Student: The target is a DUF465 domain-containing protein from Aureimonas: MADQEQAALRMLAARLRQEHADYDAAINAMEKVGCDRLQVQRMKKKKLQVKDRLQDVEDQIVPDIIA

The starting antibody Fv, numbered sequentially along each chain, is: VH: QVQLPESGPRLVKPSETLSLTCSVSGESIDNEDSEWTWIRQHPGKGLEWIGNIYDVGNADYSPSLKTRLTISIDTSKNQFYLRLNSATAADTAVYYCARLFYGPYGDEEGVIDLDVWGQGTTVTVSS VL: DIVMTQSPLSLPVTPGEPASISCRSSQSLLSSDGKTRLDWYLQKPGQSPQLLIYLVSKRASGVPDRFSGSGSGTYFTLKISRVEAEDVGVYYCMQALKTLITFGQGTKVEIK

Computed backbone of the complex, before any changes:
């Protein structure tokens, strides 16, 4: 397995984790200010899609503790 | 056909935790167009929304119950749960699980409807 | 909180006669997408609630055309043009415009 491929996967996972956290913060803020439920739901949907992508990417990463 | 049977103890003692399970069949619980909802109905009274969940750790709660309430989800079992701590007689009710659906219905898109309901389970809180 | 207030709370009817139920919300139910998010649910005796009308006036699947909904803003009406025995039960208006979902108190329709 290529070290460059694993490094690219780890970078993508880090970006997806940040994107997921950003959606989570946006959802909390939207609910606090009383945005319409449908507007909030669209962000929830995007957050779930990022979570699914993150899981797919993480499943391809070889953990550091496994040789 | 999506079905939402509720299950759990029918009698709960005061100060104990009311715990219910909703089993989802006919659809995956991680459907991004759905949120999974608990609603209750006190004897002789109307419907009260308790809360809903769409992902692990991501639930919306009724403000009146929030301090005692936890809604959780297990996608591997296709189930979601209600925990209501410190039960009192005022928590005696029929408890429903329901699907809050955001997807298209009829020829409309962007609906927000409780379109599938469980049969309901009666929980009595008494000594 | 959006408070939903129904009137009347009890509605005895004679079969074949019309019935009308009103629902008032404490604030407008007009969404940012231009739709008004007001639903009606029917709970027949011994049953779970079921969706009857969505988006103010649209009938759910299998709902007879004797049921009609109307209204805008903060005031809404459900009408049954000719009540049948199977129409008995408790009718609820509901809003899911905001995160906190609220129902009206319910209107019990029964044969007198």
């Amino acid at each position: 397995m290529a070290d460059q491929e694993q490094a690219a996967l780890r970078m993508l996972a880090a970006r997806l984790r940040q994107e997921h956290a950003d959606y989570d913060a946006a959802i909390n803020a939207m609910e606090k200010v009383g945005c319409d439920r449908l507007q909030v739901q669209r962000m929830k949907k995007k957050k779930l899609q990022v979570k699914d992508r993150l899981q797919d990417v993480e499943d391809q990463i070889v953990p550091d503790i496994i040789a | 056909q999506v079905q939402l049977p509720e299950s759990g103890p029918r009698l709960v003692k005061p100060s104990e935790t009311l715990s219910l399970t909703c089993s989802v069949s006919g659809e995956s619980i991680d459907n991004e167009d759905s949120e999974w909802t608990w609603i209750r109905q006190h004897p002789g009274k109307g419907l009260e929304w308790i809360g809903n969940i769409y992902d692990v750790g991501n639930a919306d709660y009724s403000p009146s119950l929030k301090t005692r309430l936890t809604i959780s989800i297990d996608t591997s079992k296709n189930q979601f749960y209600l925990r209501l701590n410190s039960a009192t007689a005022a928590d005696t009710a029929v408890y429903y699980c329901a699907r809050l659906f955001y997807g298209p219905y009829g020829d409309e898109e962007g609906v927000i409807d409780l379109d599938v309901w469980g049969q309901g389970t009666t929980v009595t809180v008494s000594s | 909180d959006i408070v939903m207030t129904q009137s009347p709370l009890s509605l005895p009817v004679t079969p074949g006669e019309p019935a009308s139920i009103s629902c008032r919300s404490s604030q407008s139910l007009l969404s940012s997408d231009g739709k008004t998010r007001l639903d009606w649910y029917l709970q027949k005796p011994g049953q779970s609630p079921q969706l009857l009308i969505y988006l103010v006036s649209k009938r759910a699947s299998g709902v007879p055309d004797r049921f009609s909904g109307s209204g805008s803003g903060t005031y809404f009406t459900l009408k049954i043009s000719r009540v049948e025995a199977e129409d008995v039960g408790v009718y609820y208006c509901m809003q899911a415009l905001k995160t906190l979902i609220t129902f009206g108190q319910g209107t019990k329709v029964e044969i007198k």

How does it sit?

Tutor: Every structure and effect here is predicted; none comes from measurement. Heavy-chain CDR-H1 and CDR-H2 lie against a helix bearing the target's K44, K45, K47, L48 and K51. Both antibody chains surround the target's R37, and the light chain also holds the neighbouring D36.

Student: The first trial is heavy-chain E32I. This glutamate packs and forms a salt bridge with the target's K45, and hydrogen-bonds to Q41 and Q49. What does the substitution do to the strength of the complex?

Tutor: Nothing notable is predicted, so the start remains the current lead. Isoleucine packs against K45 and L48, perhaps offsetting the lost polar contacts.

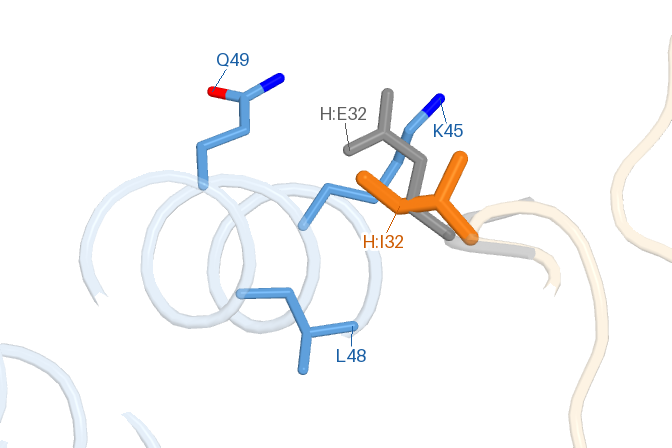
Heavy-chain E32I beside K45, L48 and Q49, with the old side chain gray, the new one orange and target residues blue. In every panel, a dashed line is a polar contact in that particular model; some don't hold up in repeat predictions, and the text doesn't count them.

Student: Light-chain T99, in CDR-L3, hydrogen-bonds through its backbone to the target's R37. What's the verdict on T99M?

Tutor: Favourable: predicted binding improves, and this becomes the current lead. Methionine keeps the same backbone bond, so the contacts don't explain the gain.

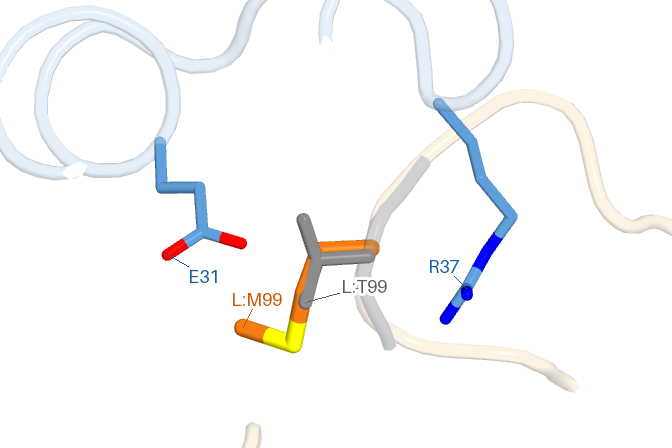
Light-chain T99M with the target's E31 and R37.

Student: Heavy-chain Y54, in CDR-H2, rests on the target's K44 and L48 and hydrogen-bonds to K47. How would Y54K change engagement?

Tutor: It weakens modelled engagement. Lysine packs against K44, K45 and L48, but both it and heavy-chain N58 lack the former bonds to K47. A positive charge probably suits these lysines poorly.

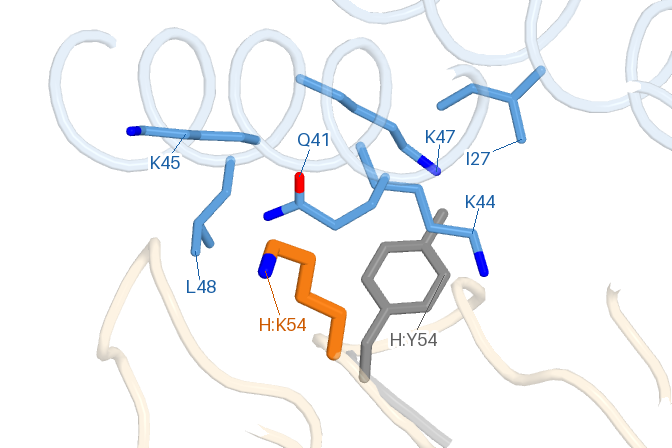
Heavy-chain Y54K with the target's K44, K45, K47 and L48.

Student: In the current lead, heavy-chain E32 only packs against the target's K45. Your best estimate: does E32T strengthen, weaken or preserve binding?

Tutor: Preserves it, by this estimate, so the lead stands. Threonine hydrogen-bonds to K45 and touches L48 too. The negative charge seems dispensable here.

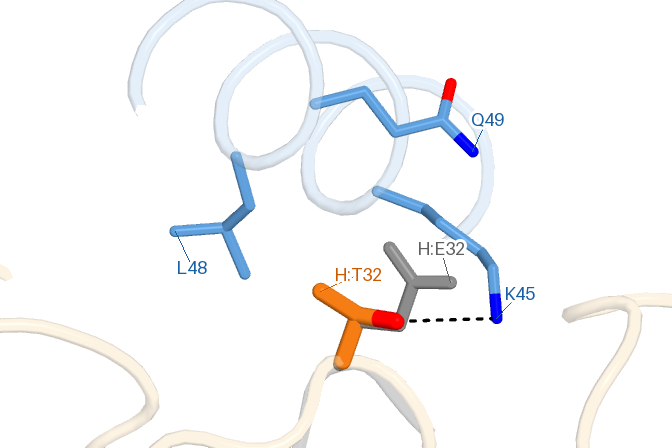
Heavy-chain E32T near the target's K45, L48 and Q49.

Student: What happens to binding with heavy-chain Y54I, replacing that ring on the target's K44 and L48?

Tutor: It is predicted to deteriorate. Isoleucine meets Q41, K44 and K45 instead, and salt bridges from heavy-chain D33 to K45 and E35 to K44 disappear. Hydrophobicity alone seems insufficient; a flat ring may fit better.

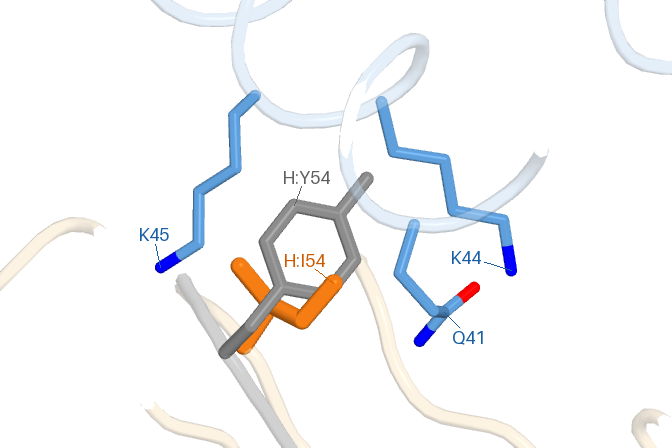
Heavy-chain Y54I with the target's Q41, K44 and K45, the old binder overlaid on the new pose.

Student: Heavy-chain D55 touches the target's L48 and pairs with K51, heavy-chain V111 touches L38, and light-chain M99 has its backbone bond to R37. What does heavy-chain D55W + heavy-chain V111W + light-chain M99Y do to the complex?

Tutor: It greatly weakens the predicted complex. W55 keeps L48 but loses the salt bridge, W111 finds no lasting contact, and Y99 keeps the backbone bond. Heavy-chain L100 also leaves R37. The added bulk may disturb the fit, but no single substitution can be blamed.

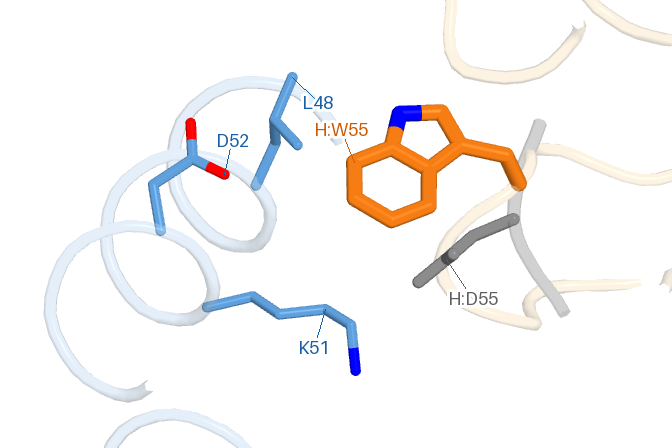
Heavy-chain D55W with the target's L48, K51 and D52.

Student: Light-chain I101 lies against the target's R37. What's the verdict on I101K?

Tutor: Very unfavourable, with much weaker predicted binding. Lysine puts a positive charge beside R37, which loses its salt bridge with heavy-chain E35 and its packing with heavy-chain L100. Repulsion probably disrupts the pocket.

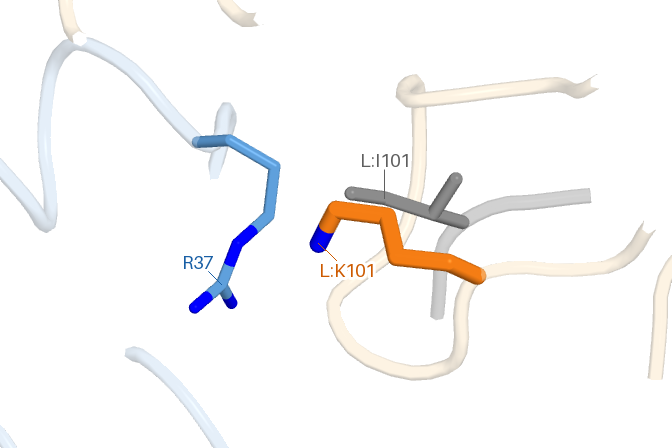
Light-chain I101K beside the target's R37.

Student: Heavy-chain N52 grazes the target's R37, L100 packs against it, and Y54 contacts K44, K47 and L48. How would heavy-chain N52S + Y54R + L100Q change engagement?

Tutor: Predicted engagement falls sharply. No reliable arrangement emerges, so new contacts can't be described. Adding positive charge near the lysines while making R37's surroundings less hydrophobic could be responsible.

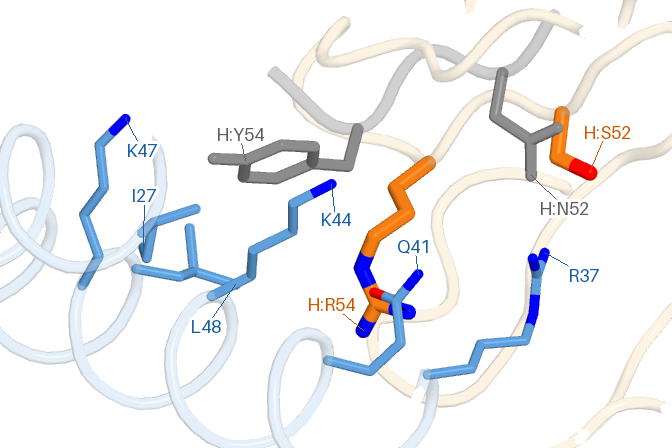
Heavy-chain Y54R and N52S with the target's R37, K44, K47 and L48.

Student: Heavy-chain V111 touches the target's L38. Light-chain L97 packs on D36, K98 pairs with D36 and bonds to G34, and both backbones bond to R37. Your estimate for heavy-chain V111A + light-chain L97D + light-chain K98H?

Tutor: Far weaker binding, by this estimate, and the binder's placement is uncertain. Putting an acid beside D36 while removing its lysine partner is plausibly costly, though these effects aren't separated.

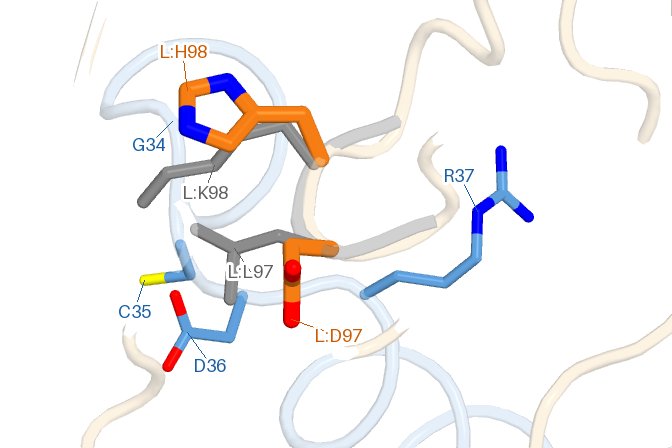
Light-chain K98H and L97D with the target's G34, C35, D36 and R37.

Student: What happens with heavy-chain E32S, shortening the side chain that lies on the target's K45?

Tutor: Predicted binding stays about level, and the lead is unchanged. Serine still touches K45, and its backbone bonds to Q41. This position appears tolerant.

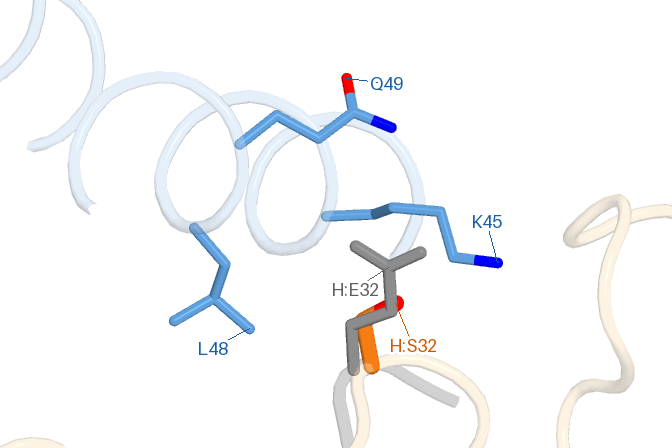
Heavy-chain E32S near the target's K45, L48 and Q49.

Student: Heavy-chain E35 forms salt bridges with the target's R37 and K44. What does E35D do to the complex?

Tutor: It weakens it in the prediction. Aspartate keeps R37 but loses K44, and light-chain S32 loses a backbone bond to D36. Glutamate's extra carbon probably lets one acid reach both partners.

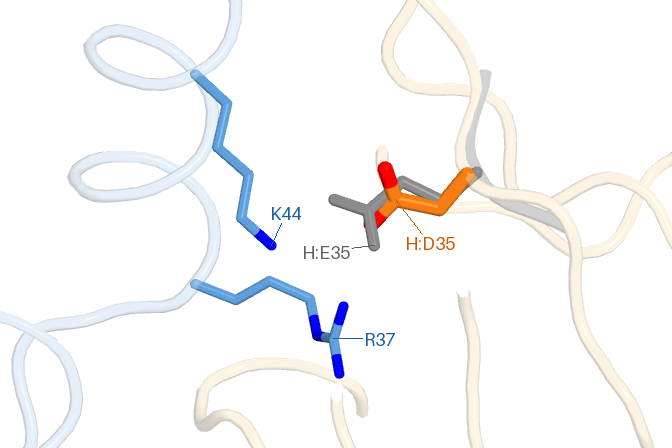
Heavy-chain E35D with the target's R37 and K44.

Student: Light-chain L97 rests on the target's D36 and shares a backbone bond with R37. What's the verdict on L97W?

Tutor: Unfavourable, with a large predicted loss. Tryptophan keeps both contacts, but R37 loses its bonds to heavy-chain E35 and Y102, and D36 its salt bridge with light-chain K98. The large ring likely displaces the surrounding network.

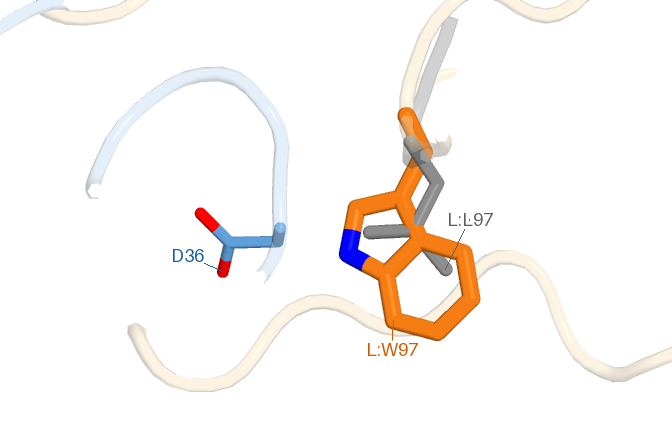
Light-chain L97W beside the target's D36.

Student: Heavy-chain Y54 contacts the target's K44, K47 and L48, while G57 and D113 have no stable target contacts. How would heavy-chain Y54F + G57E + D113A change engagement?

Tutor: It strengthens predicted engagement, and all three join T99M in the current lead. F54 packs against K44, K45 and L48. E57 forms a salt bridge with K47, hydrogen-bonds to H20 and touches K51. A113 makes no steady contact, and heavy-chain D55 lets go of L48 and K51. Keeping a ring while adding an acid plausibly suits this basic helix, but credit belongs to the set.

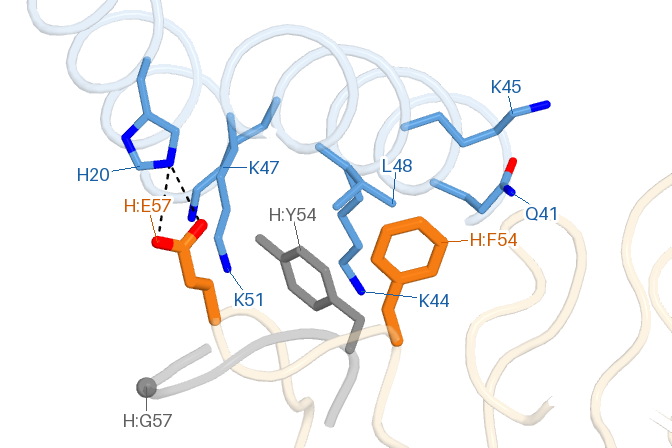
Heavy-chain Y54F and G57E with the target's H20, K44, K45, K47, L48 and K51.

Student: Heavy-chain E32 now touches the target's K45 and bonds through its backbone to Q41. V56 brushes K51, and E108 has no regular partner. Your estimate for heavy-chain E32T + V56P + E108V?

Tutor: Binding is preserved, by this estimate, so the lead stays. T32 keeps both contacts, P56 and V108 make no lasting ones, and heavy-chain E57 gains a salt bridge with K51. These positions seem peripheral.

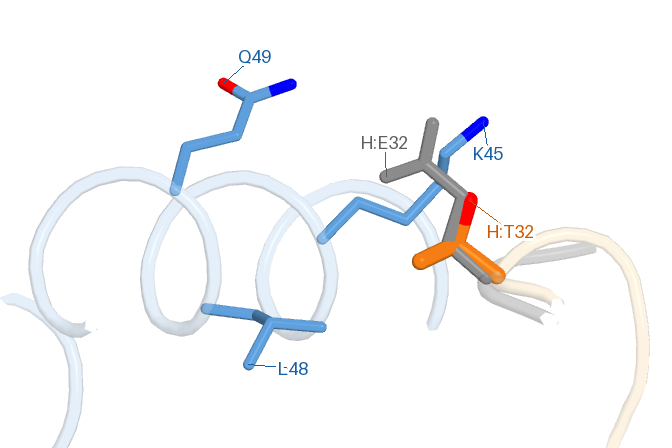
Heavy-chain E32T with the target's K45, L48 and Q49.

Student: Heavy-chain E35 bridges the target's R37 and K44, D60 pairs with K44 but sits near the acidic E31, and I112 packs on R37 and L38. What happens with heavy-chain E35N + D60H + I112V?

Tutor: Predicted binding deteriorates badly. N35 bonds only to Q41, H60 packs and hydrogen-bonds with E31 and K44, and V112 hardly reaches R37 or L38. Lost salt bridges and thinner packing probably outweigh the relieved repulsion, though individual shares are unknown.

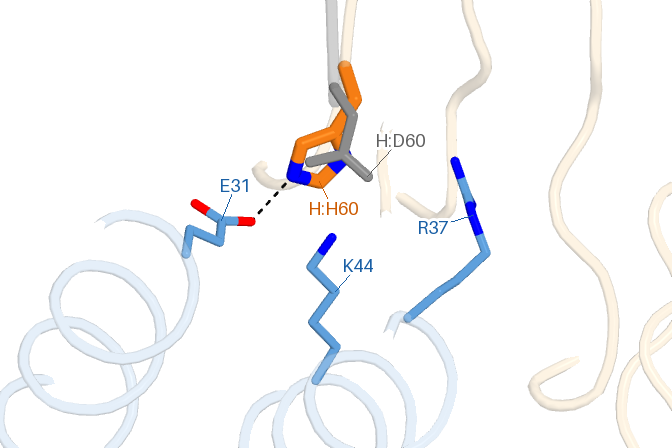
Heavy-chain D60H with the target's E31, R37 and K44.

Student: Which design is best overall?

Tutor: The one with light-chain T99M and heavy-chain Y54F + G57E + D113A. It is predicted to bind better than the start, with moderate confidence in its interface: VH: QVQLPESGPRLVKPSETLSLTCSVSGESIDNEDSEWTWIRQHPGKGLEWIGNIFDVENADYSPSLKTRLTISIDTSKNQFYLRLNSATAADTAVYYCARLFYGPYGDEEGVIALDVWGQGTTVTVSS VL: DIVMTQSPLSLPVTPGEPASISCRSSQSLLSSDGKTRLDWYLQKPGQSPQLLIYLVSKRASGVPDRFSGSGSGTYFTLKISRVEAEDVGVYYCMQALKMLITFGQGTKVEIK

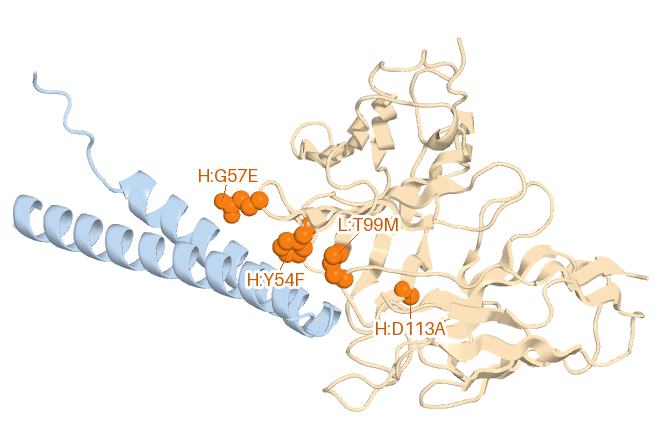
The final complex, target pale blue and binder pale orange, with changed side chains as orange spheres.

Student: What does this target want from a binder?

Tutor: The predictions favor enclosing the target's R37 with hydrophobic side chains at heavy-chain L100 and I112 and light-chain I101, plus a hydrogen bond from heavy-chain Y102. Heavy-chain E35 supplies an acid long enough to reach both R37 and K44. In the light chain, they favor L97 and K98 against the target's D36, and methionine over threonine at 99.

Along the lysine-rich helix, they favor an aromatic ring at heavy-chain 54, with acids nearby at 33, 60 and possibly 57. Heavy-chain 32 is forgiving. They argue against positive charge at heavy-chain 54 or light-chain 101, a shorter acid at heavy-chain 35, and a bulky ring at light-chain 97.